# Reading an Interface Residue by Residue: A 65-Residue Minibinder on a Carboxymuconolactone Decarboxylase-Like Protein

The target is a carboxymuconolactone decarboxylase-like domain-containing protein; the sequence below may be only one domain of it. Every structure and every binding outcome here is computed, and none has been measured.

Target sequence: MKTRIHIDKVESAGYRAVLGLEKFIESTPLTRTHKDLIKIRSSQINGCAFCIDMHTKDARKAGETEQRIYALNAWRDAPFFSEEERAILALTEEVTLITNHVKDETYEQAAKVLDETYLAQVILAIITINVWNRIGITTKLIPA

Starting design: QPLADDPELAIEFLEAFEEFLDEFEAEYRANHPGGDEHMGDPVYAEAFKEADDEFDAEFRRRQAQ

In silico complex, binder last:
């Protein structure tokens, strides 16, 4: 594999700012399940192999099932996800694919099932994993 | 249970995390002389993940007191 720069070594202050954003997400009431779904789905869409490997392993250690992970990229047609989870997944996809914008219907459904503070935390979590995905993809991090 | 119900607690958590990062890097360097110190290195990445998980767990334990 080609070697690219390691941002955490080359520009540690900037990388620590990203770690700080991640720690803020950890400080919120976001459930482990919601965080894992967000991280895995965004990583699938963006094609970050390093991120997919890490987050699917972490989700499995935390009790997430294989079948929910296998079906995640087809969640719309799978009966394994709750109304809340489906709202979060829809938002996750549209915030990740931001150039297609976020539909009013998608935002309104999320606002219906999540309170204002939780919705803000979900949005920030989606943004955060997208930052990590971009770092991992741009620098060609490889799964261990 | 949520850590971020209290903005001052969230700030304390983030400040403690900065100290943790300094301590981790110093300790890793001492235990791995000449080793690479970045997430692309599997040894470093595993050590960081373990220490980071313990930092989170320890902070949450202090919250529960």
């Amino acid at each position: 594999m080609k070697t690219r720069i390691h941002i955490d070594k080359v520009e540690s202050a900037g990388y620590r700012a990203v770690l700080g954003l991640e720690k803020f997400i950890e400080s919120t009431p976001l459930t482990r399940t919601h965080k894992d779904l967000i991280k895995i789905r965004s990583s699938q869409i963006n094609g970050c192999a390093f991120c997919i490997d890490m987050h699917t392993k972490d989700a499995r250690k935390a009790g997430e099932t294989e079948q929910r992970i296998y079906a995640l990229n087809a969640w719309r047609d799978a009966p394994f996800f709750s109304e809340e989870e489906r709202a979060i997944l829809a938002l996750t996809e549209e915030v990740t694919l931001i150039t297609n914008h976020v539909k009013d219907e998608t935002y309104e459904q999320a606002a219906k099932v999540l309170d204002e503070t939780y919705l803000a935390q979900v949005i920030l979590a989606i943004i955060t994993i997208n930052v990590w995905n971009r770092i991992g993809i741009t620098t060609k991090l490889i799964p261990a | 249970q949520p850590l971020a119900d209290d903005p001052e607690l969230a700030i304390e958590f983030l400040e403690a995390f900065e100290e943790f990062l300094d301590e981790f890097e110093a300790e890793y360097r001492a235990n791995h002389p000449g080793g690479d110190e970045h997430m692309g290195d599997p040894v470093y990445a595993e050590a960081f993940k373990e220490a980071d998980d313990e930092f989170d767990a320890e902070f949450r334990r202090r919250q529960a007191q």

The site is built mostly from target helices, with a few loop residues at its edges. It mixes three kinds of surface. Positive charge comes from K9, R16 and K23, and negative charge from D8, E26 and D58. Nonpolar surface comes from L19, F24, F50, M54, L141 and A144. S27, T28 and P29 form a small patch near F24.

The binder has an N-terminal loop, a first helix, a connecting loop and a second helix. In the starting model, its loop residues P2 and L3 meet the target's P29 and S27. In helix 1, F13, L14, F17 and L21 lie against K23, L19 and R16, while E18, D22 and E25 form salt bridges with R16. H38 and M39, in the connecting loop, reach H6, K9 and D8. In helix 2, F48 meets L19, K49 pairs with D58, and D52 and D56 pair with K23.

Each variant below is compared with the working design, meaning the best one so far.

## 1. A45F/D56S

Both mutations sit in helix 2, A45F near its start and D56S further along. Together they are predicted to boost binding, and the variant becomes the working design. A45 had no steady contact with the target, whereas F45 lies against F50 and M54. D56 paired with K23 but also sat near the like-charged E26; S56 hydrogen-bonds to both. The new nonpolar contact probably helps, though the two mutations were not separated. M39 also gains contact with Y15, and F55 with K23.

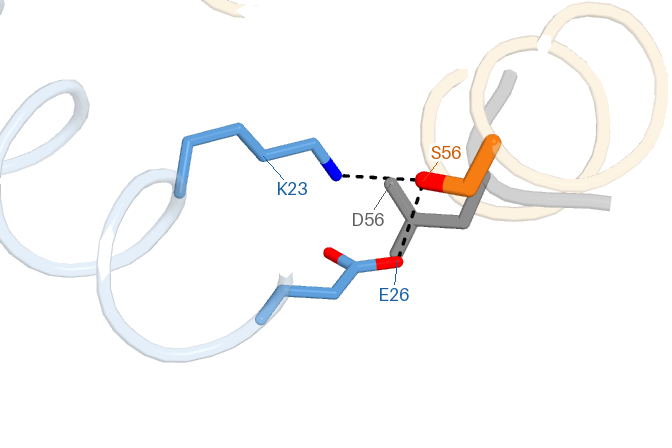
Close-up of D56S with target residues K23 and E26; the old side chain is gray, the new one orange and the target's residues blue. Throughout, dashed lines are the polar contacts of just the one model drawn; the text counts only contacts that most of the models share.

## 2. F17M

This mutation is in the middle of helix 1. The variant ranks worse, so F17 stays. The original phenylalanine rests on the target's L19 and K23. M17 keeps both contacts and adds G20, so the loss isn't visible at the position itself. Nearby, however, F13 lets go of S27 and L14 lets go of K23, while P42 picks up A144. Losing the aromatic ring may weaken this stretch of the helix, but that is an inference.

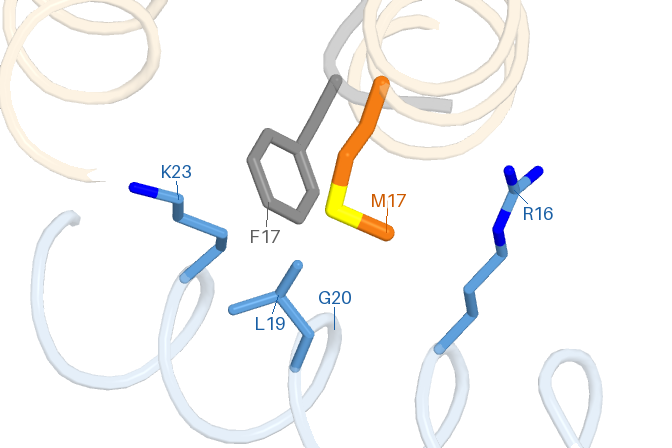
Close-up of F17M with target residues R16, L19, G20 and K23.

## 3. A10V

Position 10 is near the start of helix 1. The valine variant is a better predicted binder and becomes the working design. A10 made only a marginal approach to S27; V10 instead settles against the aromatic F24. A somewhat larger nonpolar side chain likely suits a nonpolar neighbor better than alanine's single methyl group.

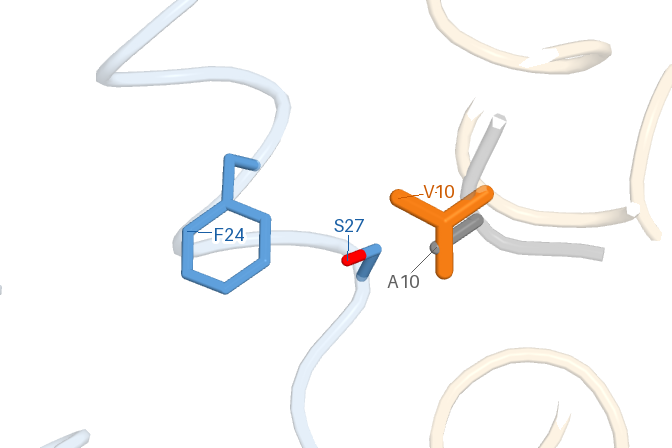
Close-up of A10V with target residues F24 and S27.

## 4. L3K/F55D

One mutation is in the N-terminal loop, the other in helix 2. The pair ranks far worse, and the working design is unchanged. Before the change, L3 touched S27 and F55 lay against K23. The variant's predicted placement is too uncertain for its new contacts to be read. Both mutations put a charge where a nonpolar side chain had been, which may be costly, but the result can't be assigned to either one.

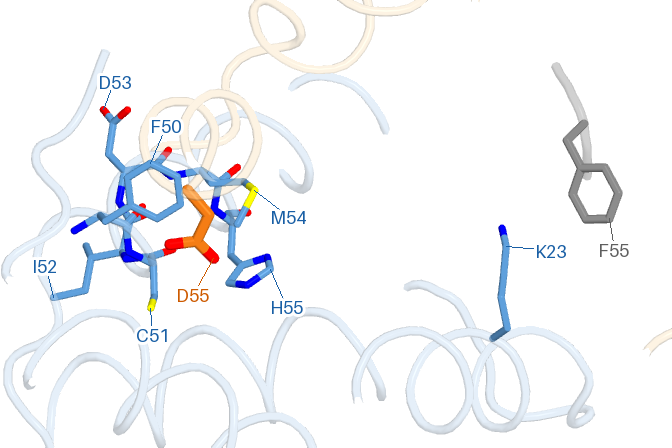
Close-up of F55D, with the variant laid onto the earlier design's pose, and target residues K23, F50, C51, I52, D53, M54 and H55.

## 5. E18D

E18 sits in helix 1, facing R16. Shortening it to aspartate leaves predicted binding about level, and E18 is retained. Both side chains form a salt bridge with R16. Since the negative charge is the same and only the length differs, the even outcome is unsurprising.

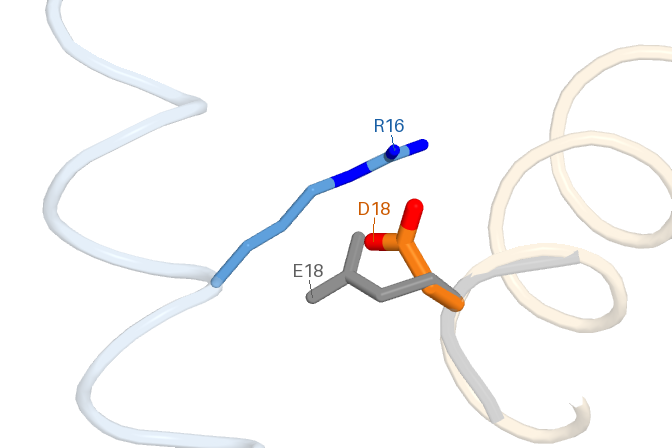
Close-up of E18D with target residue R16.

## 6. A4I

Position 4 belongs to the N-terminal loop. This variant ranks about the same as the working design, which is kept. A4 contacts T28, while I4 loses that contact and comes only loosely near S27. F55, far off in helix 2, also loses its contact with K23. The contacts alone would suggest a decline, so they don't account for the even ranking.

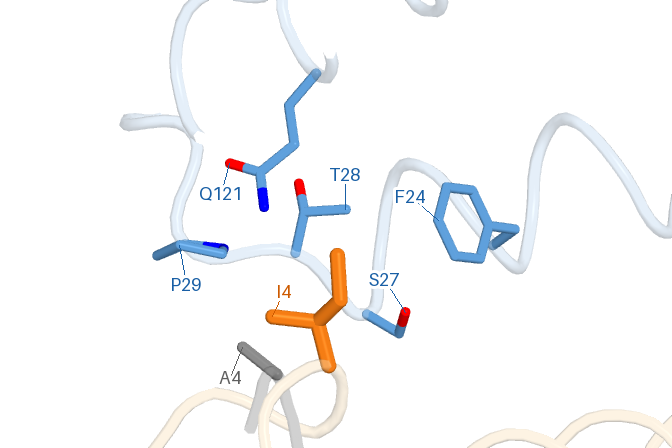
Close-up of A4I with target residues F24, S27, T28, P29 and Q121.

## 7. F13Y

F13 lies in helix 1, over K23 and S27. The tyrosine variant is predicted to bind about equally well, and F13 remains. Y13 keeps both contacts. The aromatic ring is preserved, and the added hydroxyl gains no listed partner, which fits the lack of change.

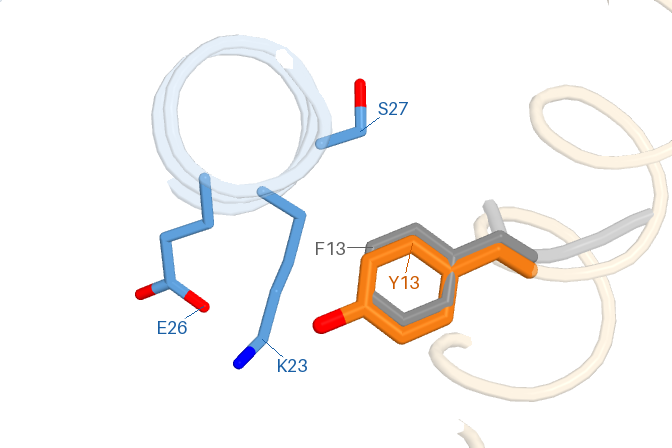
Close-up of F13Y with target residues K23, E26 and S27.

## 8. L21Y/E25I

These positions are one turn apart in helix 1. The double variant is predicted to diminish binding and is set aside. Y21 holds the same neighbors as L21, R16 and L19. I25, by contrast, has no steady contact, where E25 had a salt bridge with R16. Losing a negative charge beside an arginine is a likely contributor, but L21Y could matter too. Elsewhere, M39 loses D8 and F55 loses K23, while D36 gains a salt bridge with K9 and the backbone of E18 gains a hydrogen bond to R16.

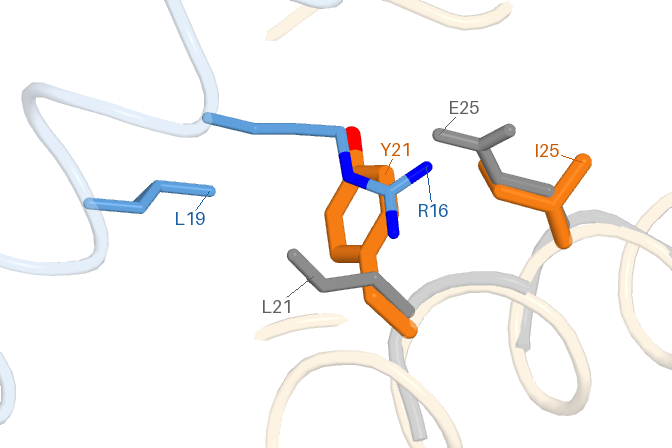
Close-up of L21Y/E25I with target residues R16 and L19.

## 9. L14F/D22W

Both mutations are in helix 1, on the stretch facing K23 and R16. This variant ranks far worse, so the working design stands. L14 had touched K23, and D22 had formed a salt bridge with R16. No trustworthy placement is predicted for either new side chain. Both are bulkier, and D22W also removes a negative charge; either could contribute, and the pair doesn't tell them apart.

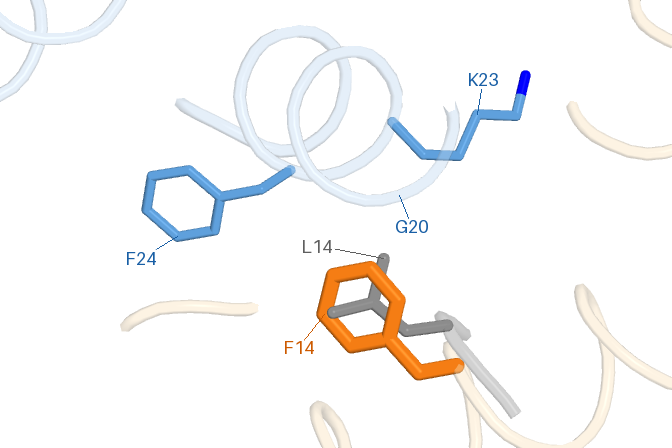
Close-up of L14F with target residues G20, K23 and F24.

## 10. L21N

Here position 21 in helix 1 changes alone. The asparagine variant is a poorer predicted binder, and L21 is kept. Leucine rests on both R16 and L19; N21 keeps R16 but loses L19. A polar side chain is probably a weak match for the target's leucine.

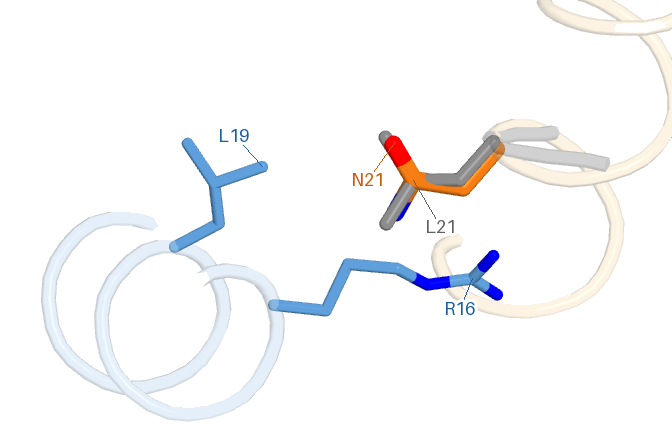
Close-up of L21N with target residues R16 and L19.

## 11. E25Y/H38R

E25Y is in helix 1 and H38R in the connecting loop. Together they rank worse, and neither is carried forward. Y25 only grazes Y15, R16 and L19, and the salt bridge between E25 and R16 is gone. R38 looks busier than H38: it touches H6 and L141, bonds to the backbone of T139, and its own backbone bonds to D8. Next door, though, M39 loses its contacts with D8 and Y15. The missing charge pair at R16 is a plausible cost, but the mutations can't be judged separately.

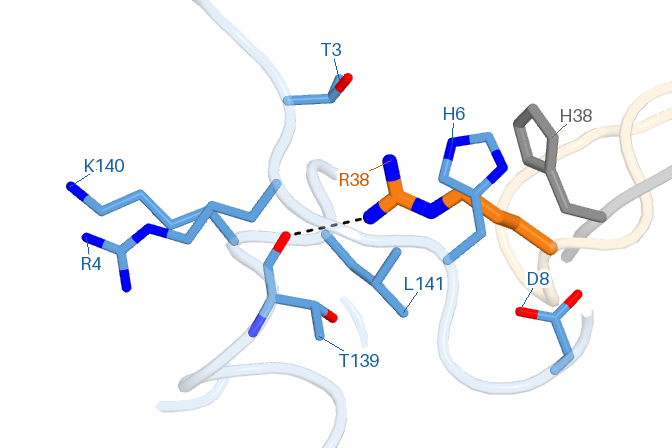
Close-up of H38R with target residues T3, R4, H6, D8, T139, K140 and L141.

## 12. F55W

F55 is in helix 2, against K23. Replacing it with tryptophan makes little predicted difference, and F55 stays. W55 still lies on K23, so one aromatic side chain stands in for another. Around it, L14 moves its contact from K23 to G20, and R60 loses a hydrogen bond to the backbone of E26. These shifts come with no clear change in ranking.

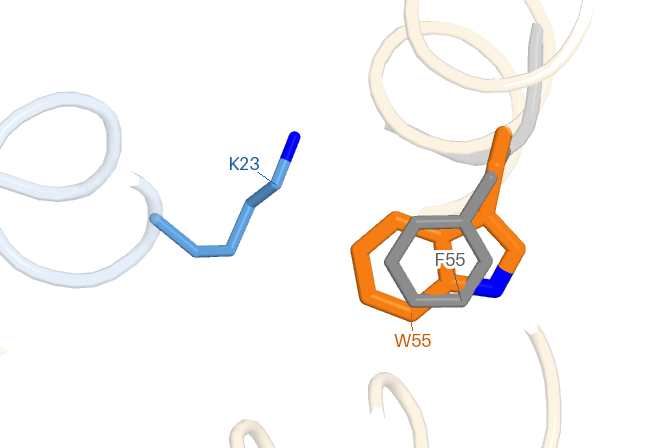
Close-up of F55W with target residue K23.

## 13. E18I

Position 18 in helix 1 changes again, this time to a side chain with no charge. The variant ranks level with the working design, which keeps E18. The salt bridge with R16 disappears and I18 finds no steady contact in its place. D22 and E25 can still pair with R16, which may be why this loss is tolerated.

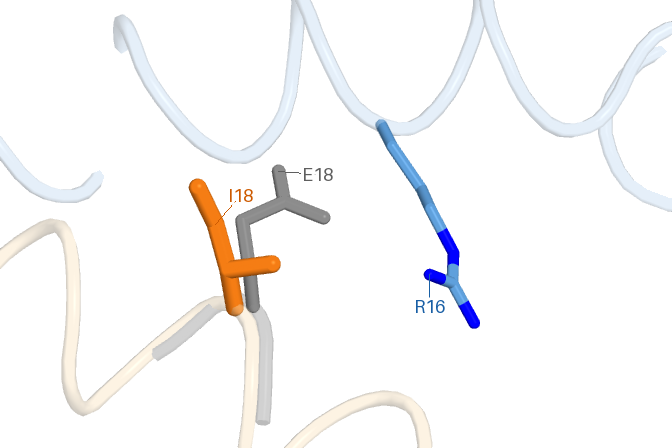
Close-up of E18I with target residue R16.

## 14. K49R

K49 sits in helix 2, opposite D58. The arginine variant is predicted to boost binding and becomes the working design. Both side chains form the salt bridge with D58, but R49 also lies against M54. Arginine keeps the positive charge and is larger, so the extra contact is a reasonable explanation for the gain.

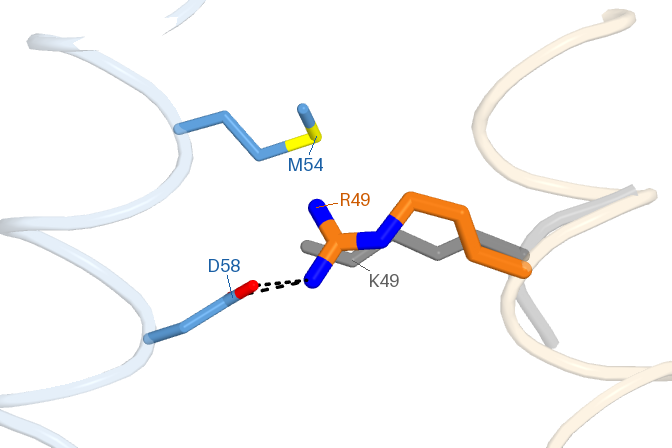
Close-up of K49R with target residues M54 and D58.

## 15. L3I

This mutation returns to the N-terminal loop. The isoleucine variant ranks better and replaces the working design. Leucine and isoleucine show the same listed interactions: side-chain contact with S27 and a hydrogen bond between the two backbones. The contacts therefore don't explain the improvement; they show only that a nonpolar side chain is retained.

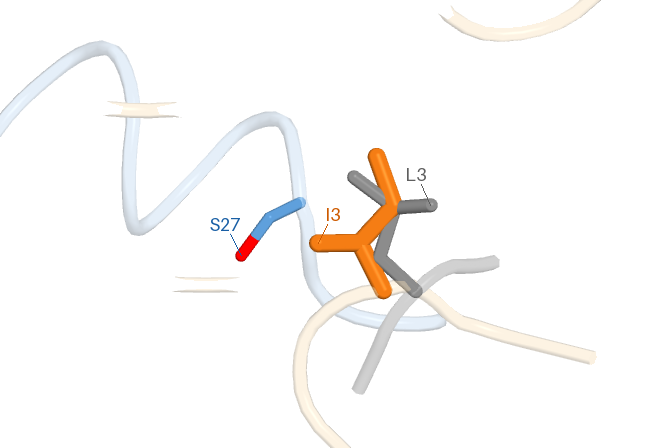
Close-up of L3I with target residue S27.

## 16. M39A

M39 is in the connecting loop. Trimming it to alanine leaves the predicted ranking about where it was, and M39 is retained. The methionine side chain touches D8, Y15 and L141, and alanine gives up all three. What survives is the hydrogen bond from the binder's backbone to D8, which may be the more important part of this position.

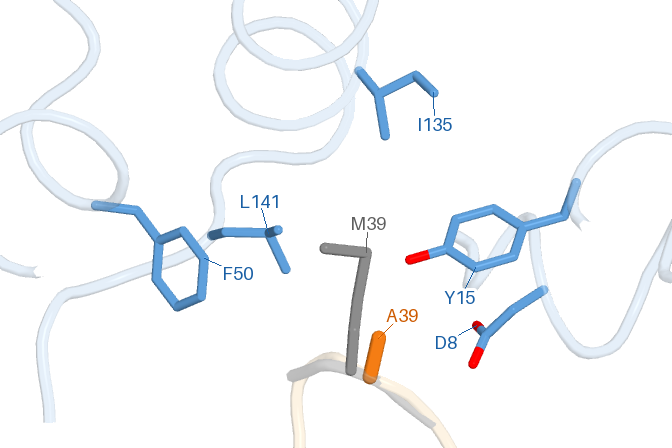
Close-up of M39A with target residues D8, Y15, F50, I135 and L141.

## 17. F13S

Position 13 in helix 1 now receives a small polar side chain. The variant ranks far worse, and F13 stays in the working design. S13 has no steady contact, so both K23 and S27 lose their neighbor. R60 also loses its hydrogen bond to the backbone of E26, although L14 gains G20. Serine is probably too small and too polar to replace the phenylalanine.

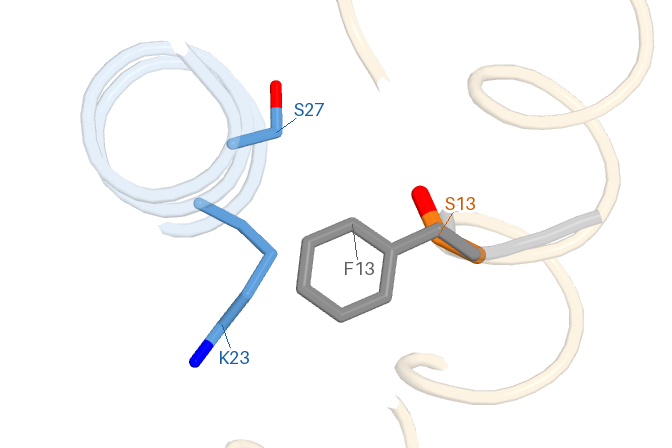
Close-up of F13S with target residues K23 and S27.

## 18. F13M/E18Y

Two helix 1 positions seen before change together. The variant is a better predicted binder and becomes the working design. M13 keeps the contacts with K23 and S27. Y18 gives up the salt bridge with R16 but lies against R16 and G20, and L14 gains G20 as well. The added contact from tyrosine may help, but neither mutation was tried alone, so the credit stays shared.

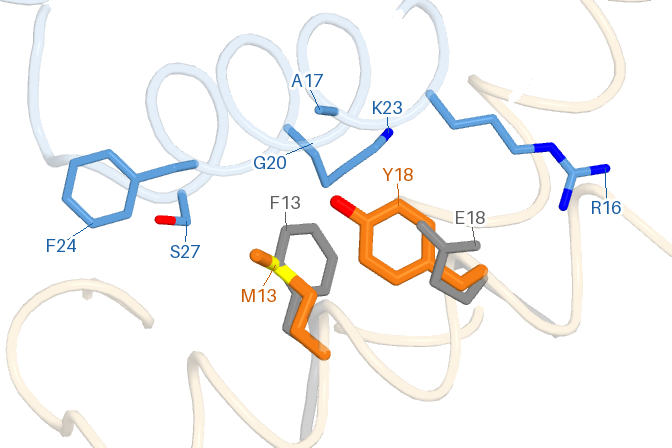
Close-up of F13M/E18Y with target residues R16, A17, G20, K23, F24 and S27.

## 19. L21N/F45L

One mutation is in helix 1 and the other in helix 2. The pair is predicted to diminish binding, and the working design is kept. N21 hydrogen-bonds to R16 but again loses L19. L45 keeps F50 and loses M54. E25 also loses its salt bridge with R16, while M39 gains W132 and L141. The lost nonpolar contacts fit the lower ranking, with the share of each mutation unresolved.

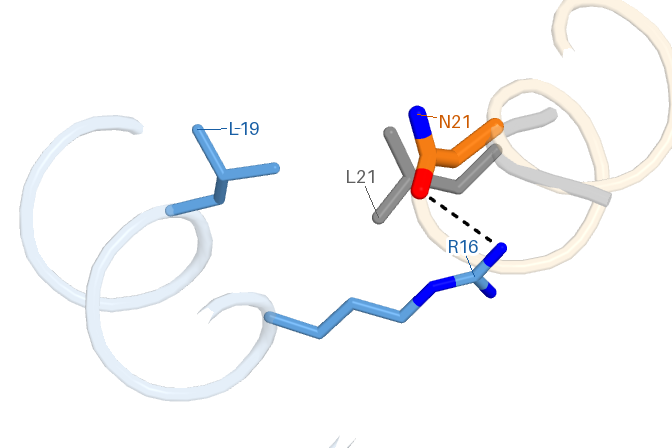
Close-up of L21N with target residues R16 and L19.

## The final design

The best design overall is the F13M/E18Y variant, which also carries A45F/D56S, A10V, K49R and L3I. It ranks far better than the starting design, and its predicted interface is confident.

Final design: QPIADDPELVIEMLEAFYEFLDEFEAEYRANHPGGDEHMGDPVYFEAFREADDEFSAEFRRRQAQ

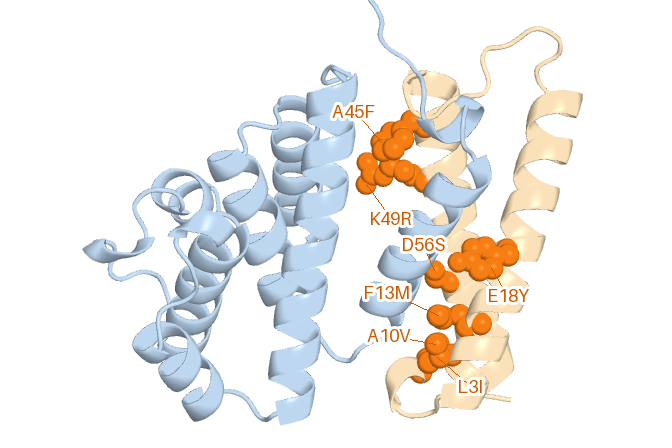
The whole final complex, with the target pale blue, the binder pale orange and the side chains that differ from the start shown as orange spheres.

## What this target wants from a binder

The predictions favor nonpolar side chains along the face of helix 1. Position 21 wants leucine over L19 and R16: asparagine alone ranks worse, even though it keeps R16. Position 13 wants a sizeable side chain over K23 and S27. Phenylalanine and tyrosine rank alike and serine ranks far worse, while methionine is known only alongside E18Y. The preference is local, since methionine at position 17 ranks worse than phenylalanine. Valine at position 10 suits F24.

At the N-terminus, isoleucine at position 3 is favored over leucine beside S27, for reasons the contacts don't show. Position 4 seems tolerant.

R16 favors acidic partners, but not equally at every position. D22 and E25 are worth keeping, although they were replaced only in pairs. Position 18 is more forgiving: aspartate and even isoleucine rank level with glutamate, and tyrosine appears in a better-ranked pair.

On helix 2, arginine at position 49 is favored over lysine, pairing with D58 and reaching M54. Phenylalanine at position 45 covers F50 and M54, though its value was never isolated. An aromatic side chain at position 55 suits K23. In the connecting loop, the side chain of M39 looks dispensable while its backbone bond to D8 persists.

What to avoid, on these predictions, is a small or polar side chain at positions 13 or 21. Be cautious, too, about charge at positions 3 and 55, loss of acid near R16, and extra bulk at position 14; those warnings rest on paired mutations and are less certain.